Mutating a minibinder against a GGDEF domain protein

The target is a GGDEF domain-containing protein from Gammaproteobacteria. Its site combines a strand, which pairs with the first strand of a 65-residue minibinder, and a neighboring, largely hydrophobic surface that receives the binder's first helix.

Target sequence: NIINAIKTGDVKRAPRLEAMLSKAIETNKQRELSYVRQATIDALTGCKNRRAFDSDIAALMNDHQPFALALVDIDNFKSINDTWGHLNGDIVLRNVAREGLQVLRPLEISLYRYGGEEFAVVFPAEHIDN

Starting binder: MLSWRERVAEFLEERLGSNAEEEEEEEEEEDDDDDDDFLRIRVEVYEYDPKTGVLAKPLIFYLNI

Computed backbone of the complex, before any changes:
């Protein structure tokens, strides 16, 4: 506990040092949050990524929890990219994710981008059951 | 009573599918842009049974969004 150690050591004599150390801790915390986001969040769409999906599913299976899994595929997405360009395909992906997150996030149901045009939704038993 | 897969499918269709927005038939020449060639998604819904460790066979359906 570095903050407590600083407080119990003669911190009053080094207020500038305390400020510098506190800022360094905050900066490192922000860096760690950025790494977590990179590891679990799809940068294009803002939903969870494939790595997060694999981890979350494994955890549910290891805990012997029932769940429903919806695999979602955009029909003809390759044709959209081929006809309208990669940029329009990205817009489509963002819109699909936005619509899904708007519906699912308030219910604490996770949406994942599993592949280039594939999304997944995991429904724990307690959210839909009865 | 609906199975869990059917409840999930009903939920997704209600919240993500076209929202019961009925096109006026008098604008039939306006085609059904939202209906025909807009984003159609294919959804497979599986149910995991922890007793067997196997995903149950899917319920498959399509939505226009």
């Amino acid at each position: 506990n570095i903050i407590n150690a600083i407080k119990t050591g003669d911190v009053k004599r080094a207020p500038r040092l305390e400020a510098m150390l506190s800022k360094a801790i905050e900066t490192n915390k922000q860096r760690e949050l950025s790494y977590v986001r990179q590891a679990t969040i799809d940068a294009l769409t803002g939903c969870k990524n494939r790595r997060a999906f694999d981890s979350d599913i494994a955890a549910l299976m290891n805990d012997h929890q029932p769940f429903a899994l919806a695999l979602v595929d955009i029909d003809n997405f390759k044709s959209i990219n081929d006809t309208w360009g990669h940029l329009n395909g990205d817009i489509v992906l963002r819109n699909v994710a936005r619509e899904g997150l708007q519906v699912l996030r308030p219910l604490e149901i996770s949406l994942y981008r599993y592949g280039g045009e594939e999304f997944a939704v995991v429904f724990p038993a307690e959210h839909i059951d009865n | 009573m609906l199975s869990w897969r059917e409840r999930v499918a009903e939920f997704l269709e209600e919240r993500l599918g076209s929202n019961a927005e009925e096109e006026e038939e008098e604008e039939e020449e306006e085609d059904d842009d939202d209906d025909d060639d807009f984003l159609r998604i294919r959804v497979e819904v599986y149910e995991y049974d922890p007793k067997t460790g196997v995903l149950a066979k899917p319920l498959i359906f399509y939505l226009n969004i």

Every structure and every effect on binding here is computed, not measured. Each step mutates the reference, meaning the best design so far. Target residues are marked as such, and all others are the binder's.

What does L16->M + Y48->L + Y62->P do?

Result: It ranks far worse and cannot be placed reliably. In the reference, Y48 pairs with target F67 and rests against target M61 and Q65. Losing that ring may hurt, as may a proline in the third strand, since proline lacks a backbone hydrogen-bond donor.

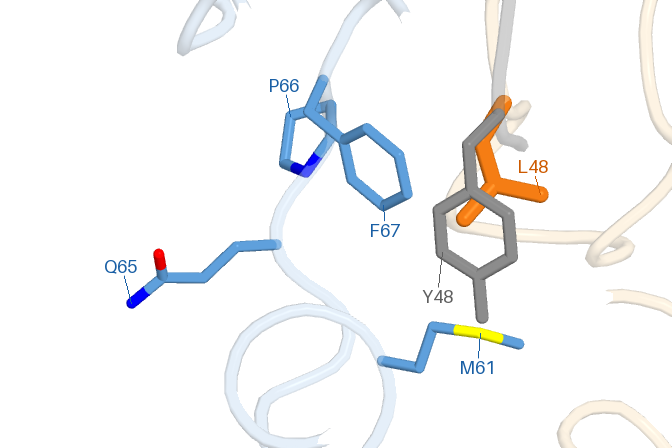
Y48->L beside target M61, Q65 and F67, with the old side chain gray, the new one orange and target residues blue. The close-ups each come from a single predicted structure, whose polar contacts are dashed; a bond that most other predictions lack is treated as absent in the text.

How does R15->V + L16->F + L39->N fare?

Result: Predicted affinity is lower. The binder shifts, and helix position 16 trades target V103 for target V72 and V96. On the first strand, polar N39 gives up leucine's hydrophobic contact with target V92, a plausible cost.

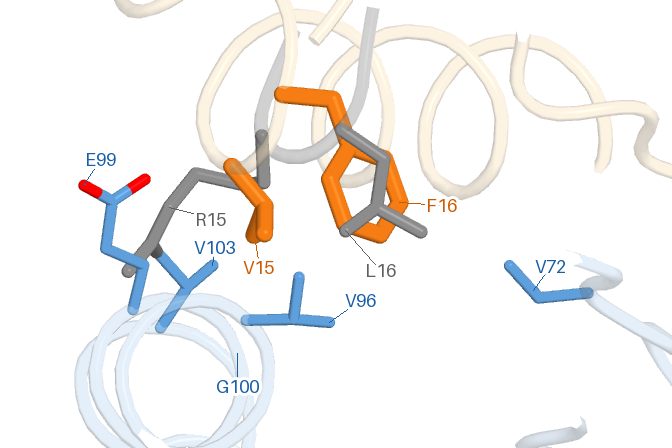
L16->F and R15->V near target V72, V96 and V103, with the old binder overlaid on the new pose.

What about R7->E + V45->A + L55->N?

Result: This step is predicted to diminish binding. Beforehand, helix residue R7 touches target N130, and second-strand L55 meets target F67. The variant's placement is uncertain, so contacts cannot identify the cause.

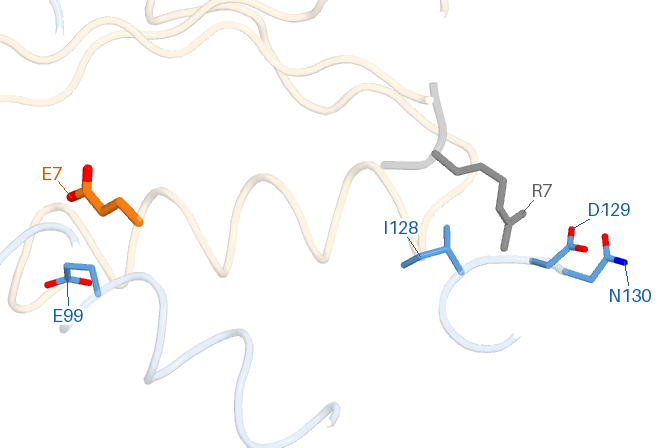
R7->E near target I128, D129 and N130, overlaid on the earlier pose.

What follows from F11->W + R42->A + P50->M?

Result: The design ranks far worse, without a dependable pose. The reference's F11 sits among target V103, L104, L107 and F123, where tryptophan may be too bulky, though the strand and loop mutations could also matter.

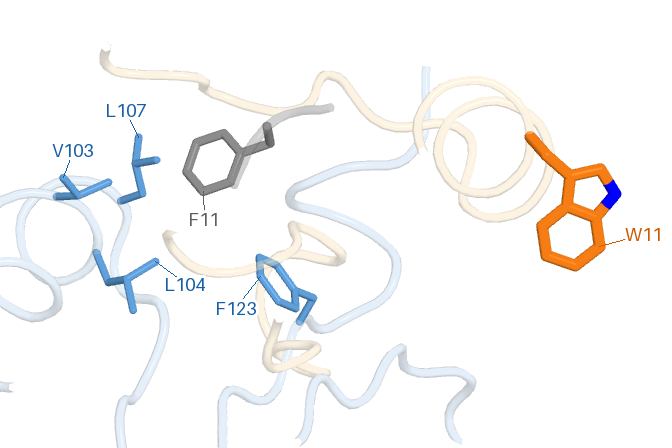
F11->W among target V103, L104, L107 and F123, overlaid on the earlier pose.

How does R42->E + E44->K + I65->E compare?

Result: Predicted affinity is much lower, and no convincing complex emerges. Position 42 normally pairs with target D73, and the terminal I65 touches target V96. Glutamate may be unwelcome beside both the acid and the hydrophobic group.

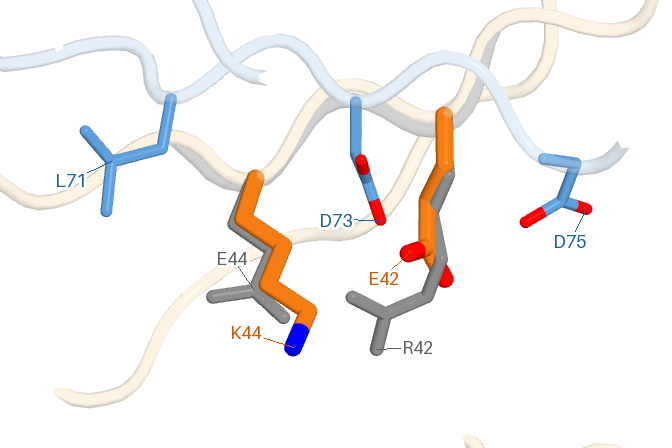
R42->E and E44->K beside target L71, D73 and D75.

What happens with L39->I + L55->Y?

Result: The pair ranks better and becomes the reference. I39 keeps target V92 and adds target V96, while Y55 loses leucine's contact with target F67. Elsewhere, L16 reaches target E99. Isoleucine's fit against the valines may explain the gain, but it is not tested alone.

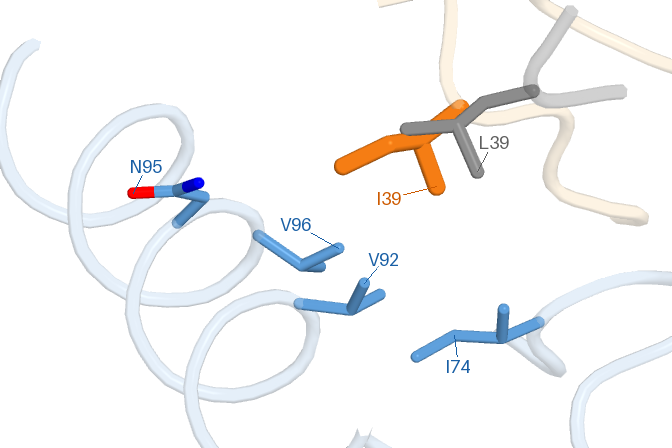
L39->I near target V92 and V96, with the old binder overlaid on the new pose.

What does R7->K + L12->I + R15->K change?

Result: These helix mutations are predicted to be deleterious. I12 meets target F123 and K15 retains target V103, but K7 has no lasting partner and F11 loses target V103. Such modest changes do not clearly explain the decline.

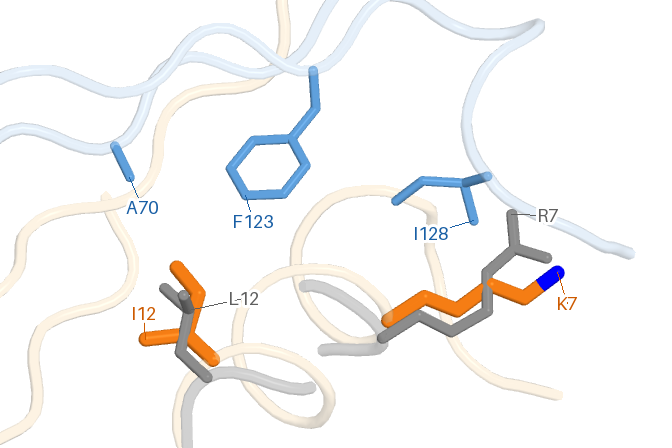
R7->K and L12->I near target A70, F123 and I128.

Where does W4->L + E44->R + Y55->F land?

Result: Predicted affinity is higher, and all three carry forward. In the helix, L4 keeps target F67, A68, A125 and I128, releasing target P66. F55 settles against target F67 and L69, where tyrosine had no stable hold. R44 preserves backbone pairing with target L71, and R42 gains a salt bridge to target D73, perhaps helped by removal of the nearby negative charge.

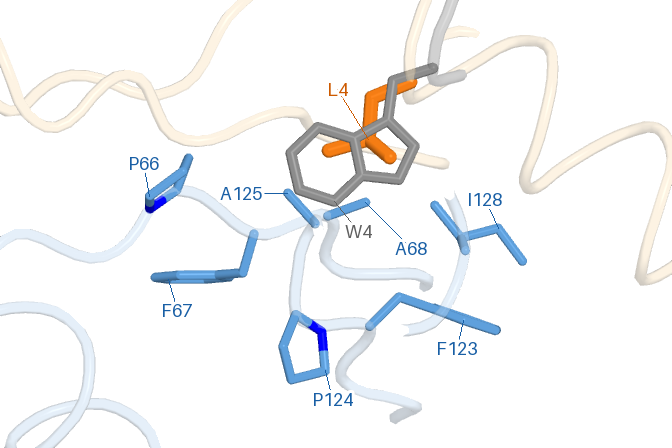
W4->L beside target F67, A68, A125 and I128.

What is the effect of I39->A + I41->R + Y46->M?

Result: This first-strand trio ranks worse. R41 forms a salt bridge with target E99 but leaves target I74, and little A39 no longer reaches target V92 or V96. M46 maintains its backbone pairing. The lost hydrophobic packing may outweigh the new charge pair.

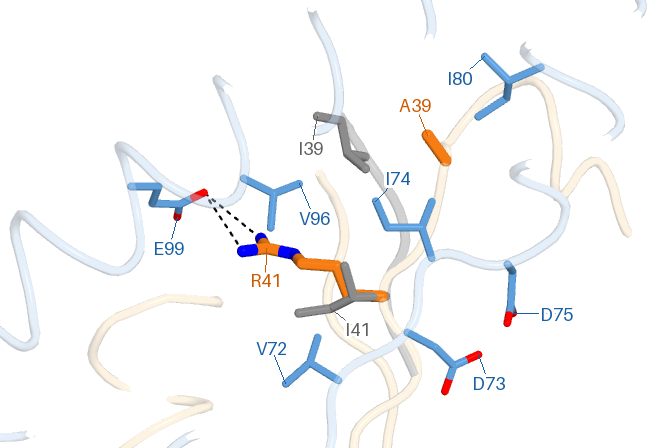
I41->R and I39->A near target V72, I74, V96 and E99.

And L4->M + F11->M + Y46->L?

Result: It is predicted to diminish binding sharply. Neither methionine holds on to the target, whereas L46 keeps tyrosine's contacts with target L69 and L71. This suggests that the flexible replacements anchor the helix poorly.

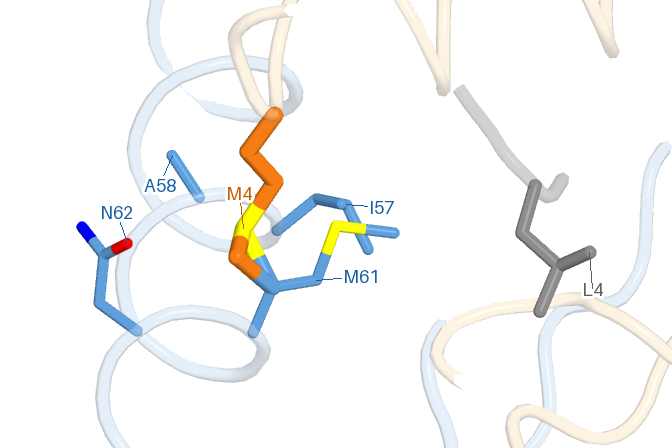
L4->M with target I57, A58, M61 and N62, the old binder overlaid on the new pose.

How does L16->F + I41->L do?

Result: It is predicted to be neutral, so the reference stays. F16 exchanges target E99 for target G100 and L104, and L41 adds target V96, while F11 trades target V103 for target I109. The packing seems rearranged without net benefit.

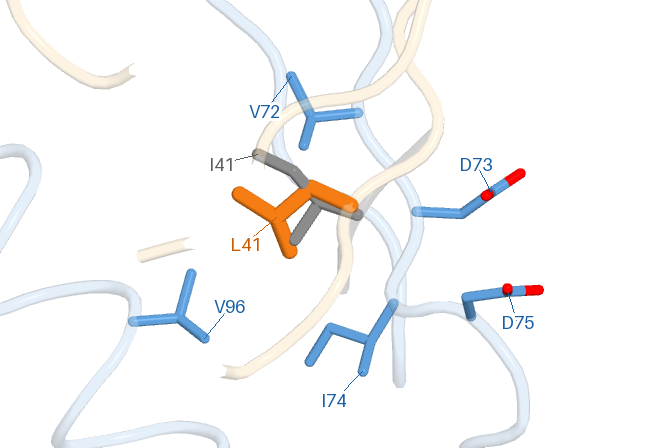
I41->L beside target V72, I74 and V96.

What comes of R40->F + I65->Y?

Result: Predicted affinity is far lower. F40 retains the backbone bond to target D75 but cannot form arginine's salt bridge. Y65 spreads across target N95, V96 and E99, while I41 loses target V72 and I74. Both the missing charge and the disturbed packing may contribute.

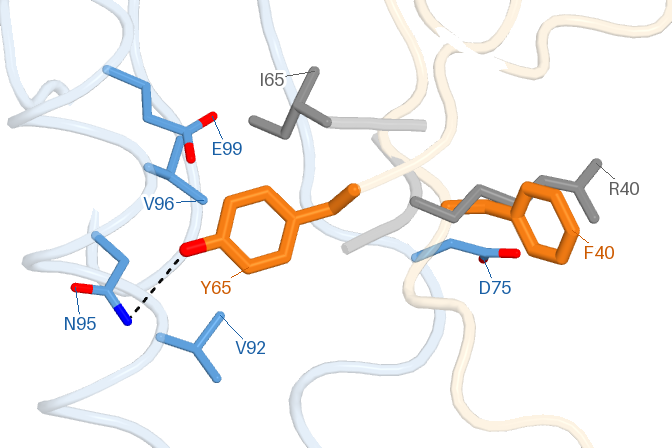
R40->F and I65->Y near target D75, N95, V96 and E99.

How about L12->W + I39->F + V45->W?

Result: It ranks far worse, and its docking is unresolved. In the reference, L12 touches target F123, I39 meets target V92 and V96, and V45 grazes the target's strand. Three large rings may overcrowd these spaces.

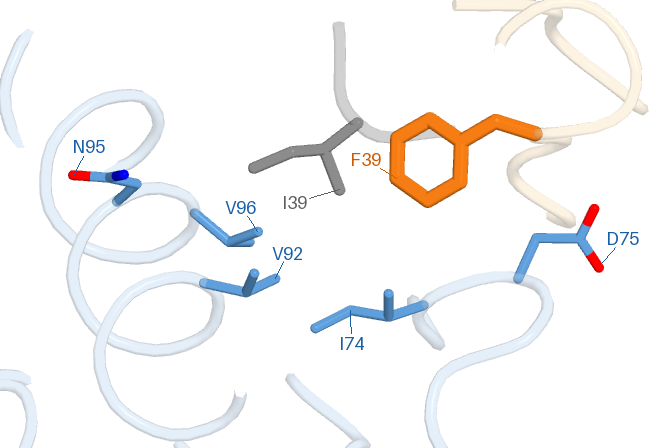
I39->F near target I74, V92 and V96, overlaid on the earlier pose.

What does R40->E + P50->M bring?

Result: The pair is predicted to be strongly deleterious. In its loop, M50 keeps proline's contacts with target H64, Q65 and P66. E40 puts a negative charge beside target D75, so repulsion replacing a salt bridge is a likely cause.

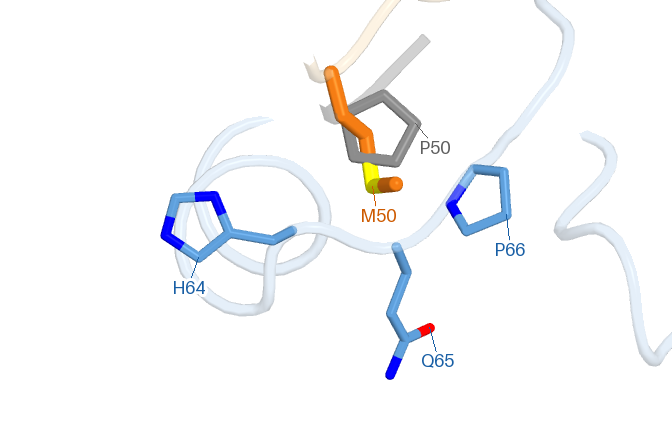
P50->M beside target H64, Q65 and P66.

How does L4->A + L12->N turn out?

Result: It ranks worse. The binder moves, with A4 now at target L71, Y114 and E118, and N12 detached from target F123. Removing both leucines probably leaves too little hydrophobic surface to seat the helix as before.

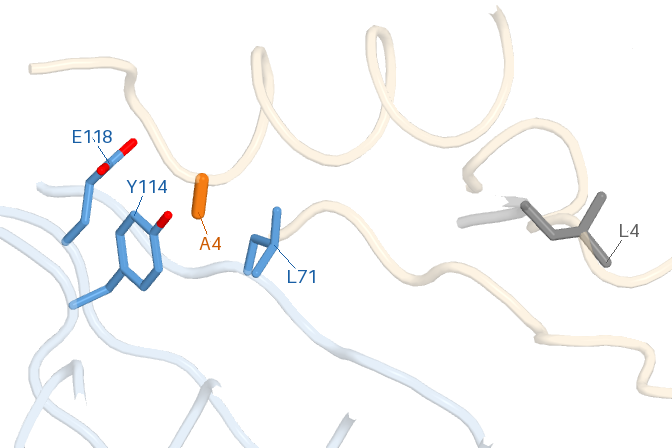
L4->A near target L71, Y114 and E118, with the old binder overlaid on the new pose.

What happens with E10->R + F11->Y + L16->F?

Result: This step is predicted to boost binding and supplies the new reference. Unlike the glutamate, R10 hydrogen-bonds to the backbone of target N130. Y11 bonds to the backbone of target V103 and lies against target V103 and L107, giving up target L104 and F123. F16 keeps leucine's partners, while R7 swaps a salt bridge with target D129 for a hydrogen bond to target N130. The added hydrogen bonds may together secure the helix.

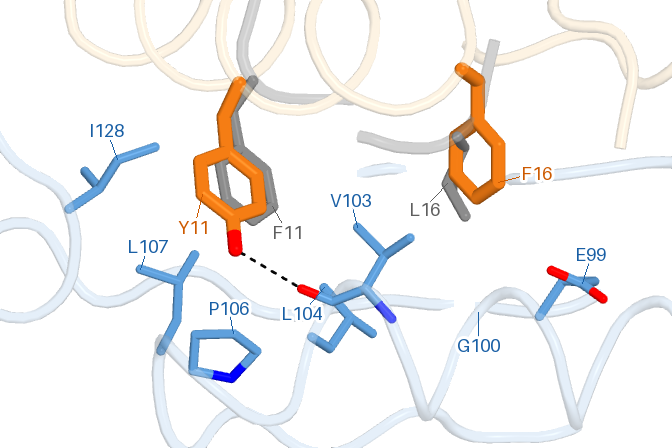
F11->Y and L16->F near target E99, V103 and L107.

What does D32->E + I41->L do?

Result: Predicted affinity is essentially unchanged, and neither mutation is kept. Loop position 32 has no persistent target contact either way. L41 again adds target V96 to target V72 and I74, suggesting that leucine and isoleucine serve similarly here.

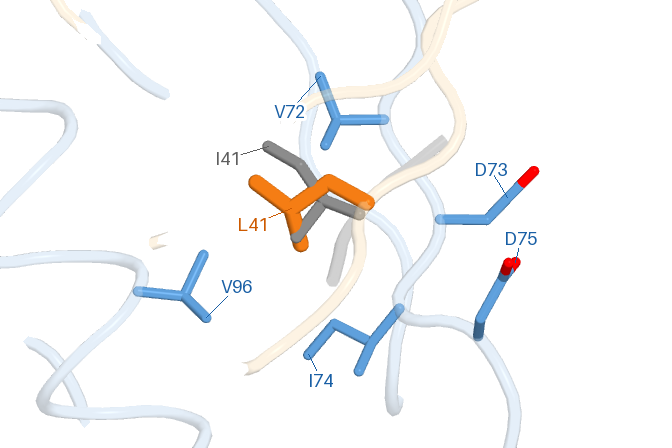
I41->L next to target V72, I74 and V96.

The best design overall ranks far better than the start and carries W4->L + E10->R + F11->Y + L16->F + L39->I + E44->R + L55->F.

Final binder: MLSLRERVARYLEERFGSNAEEEEEEEEEEDDDDDDDFIRIRVRVYEYDPKTGVFAKPLIFYLNI

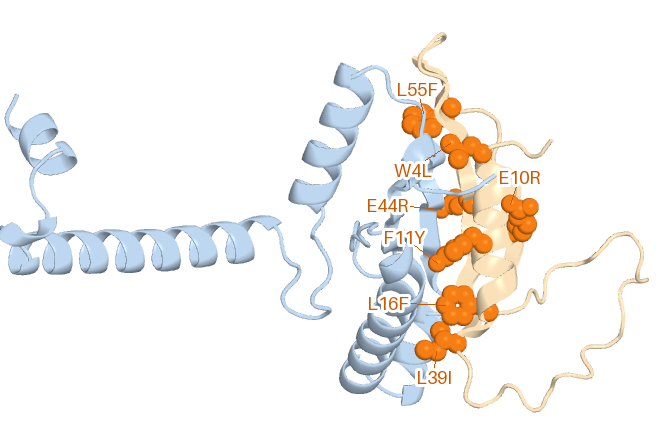
The final complex, with the target pale blue, the binder pale orange and side chains that differ from the start as orange spheres.

What does this target want from a binder? Because mutations come in groups, individual preferences are inferred. The predictions favor a strand whose positions 40, 42, 44, 46 and 48 pair with the target's backbone, with arginines at the first three facing target D75 and D73 and tyrosines at the other two. They favor branched hydrophobic side chains nearby: isoleucine at 39 against target V92 and V96, and isoleucine or leucine at 41 against target V72 and I74. Phenylalanine at 55 covers target F67 and L69.

Along the helix, the predictions favor hydrophobic L4, V8 and L12, an aromatic ring at 11, preferably tyrosine, leucine or phenylalanine at 16, and arginines at 7 and 10 near target N130. They disfavor combinations that put acids at 40 or 42, place small or polar residues at 39, strip the helix of its hydrophobic anchors, or crowd positions 12, 39 and 45 with large rings.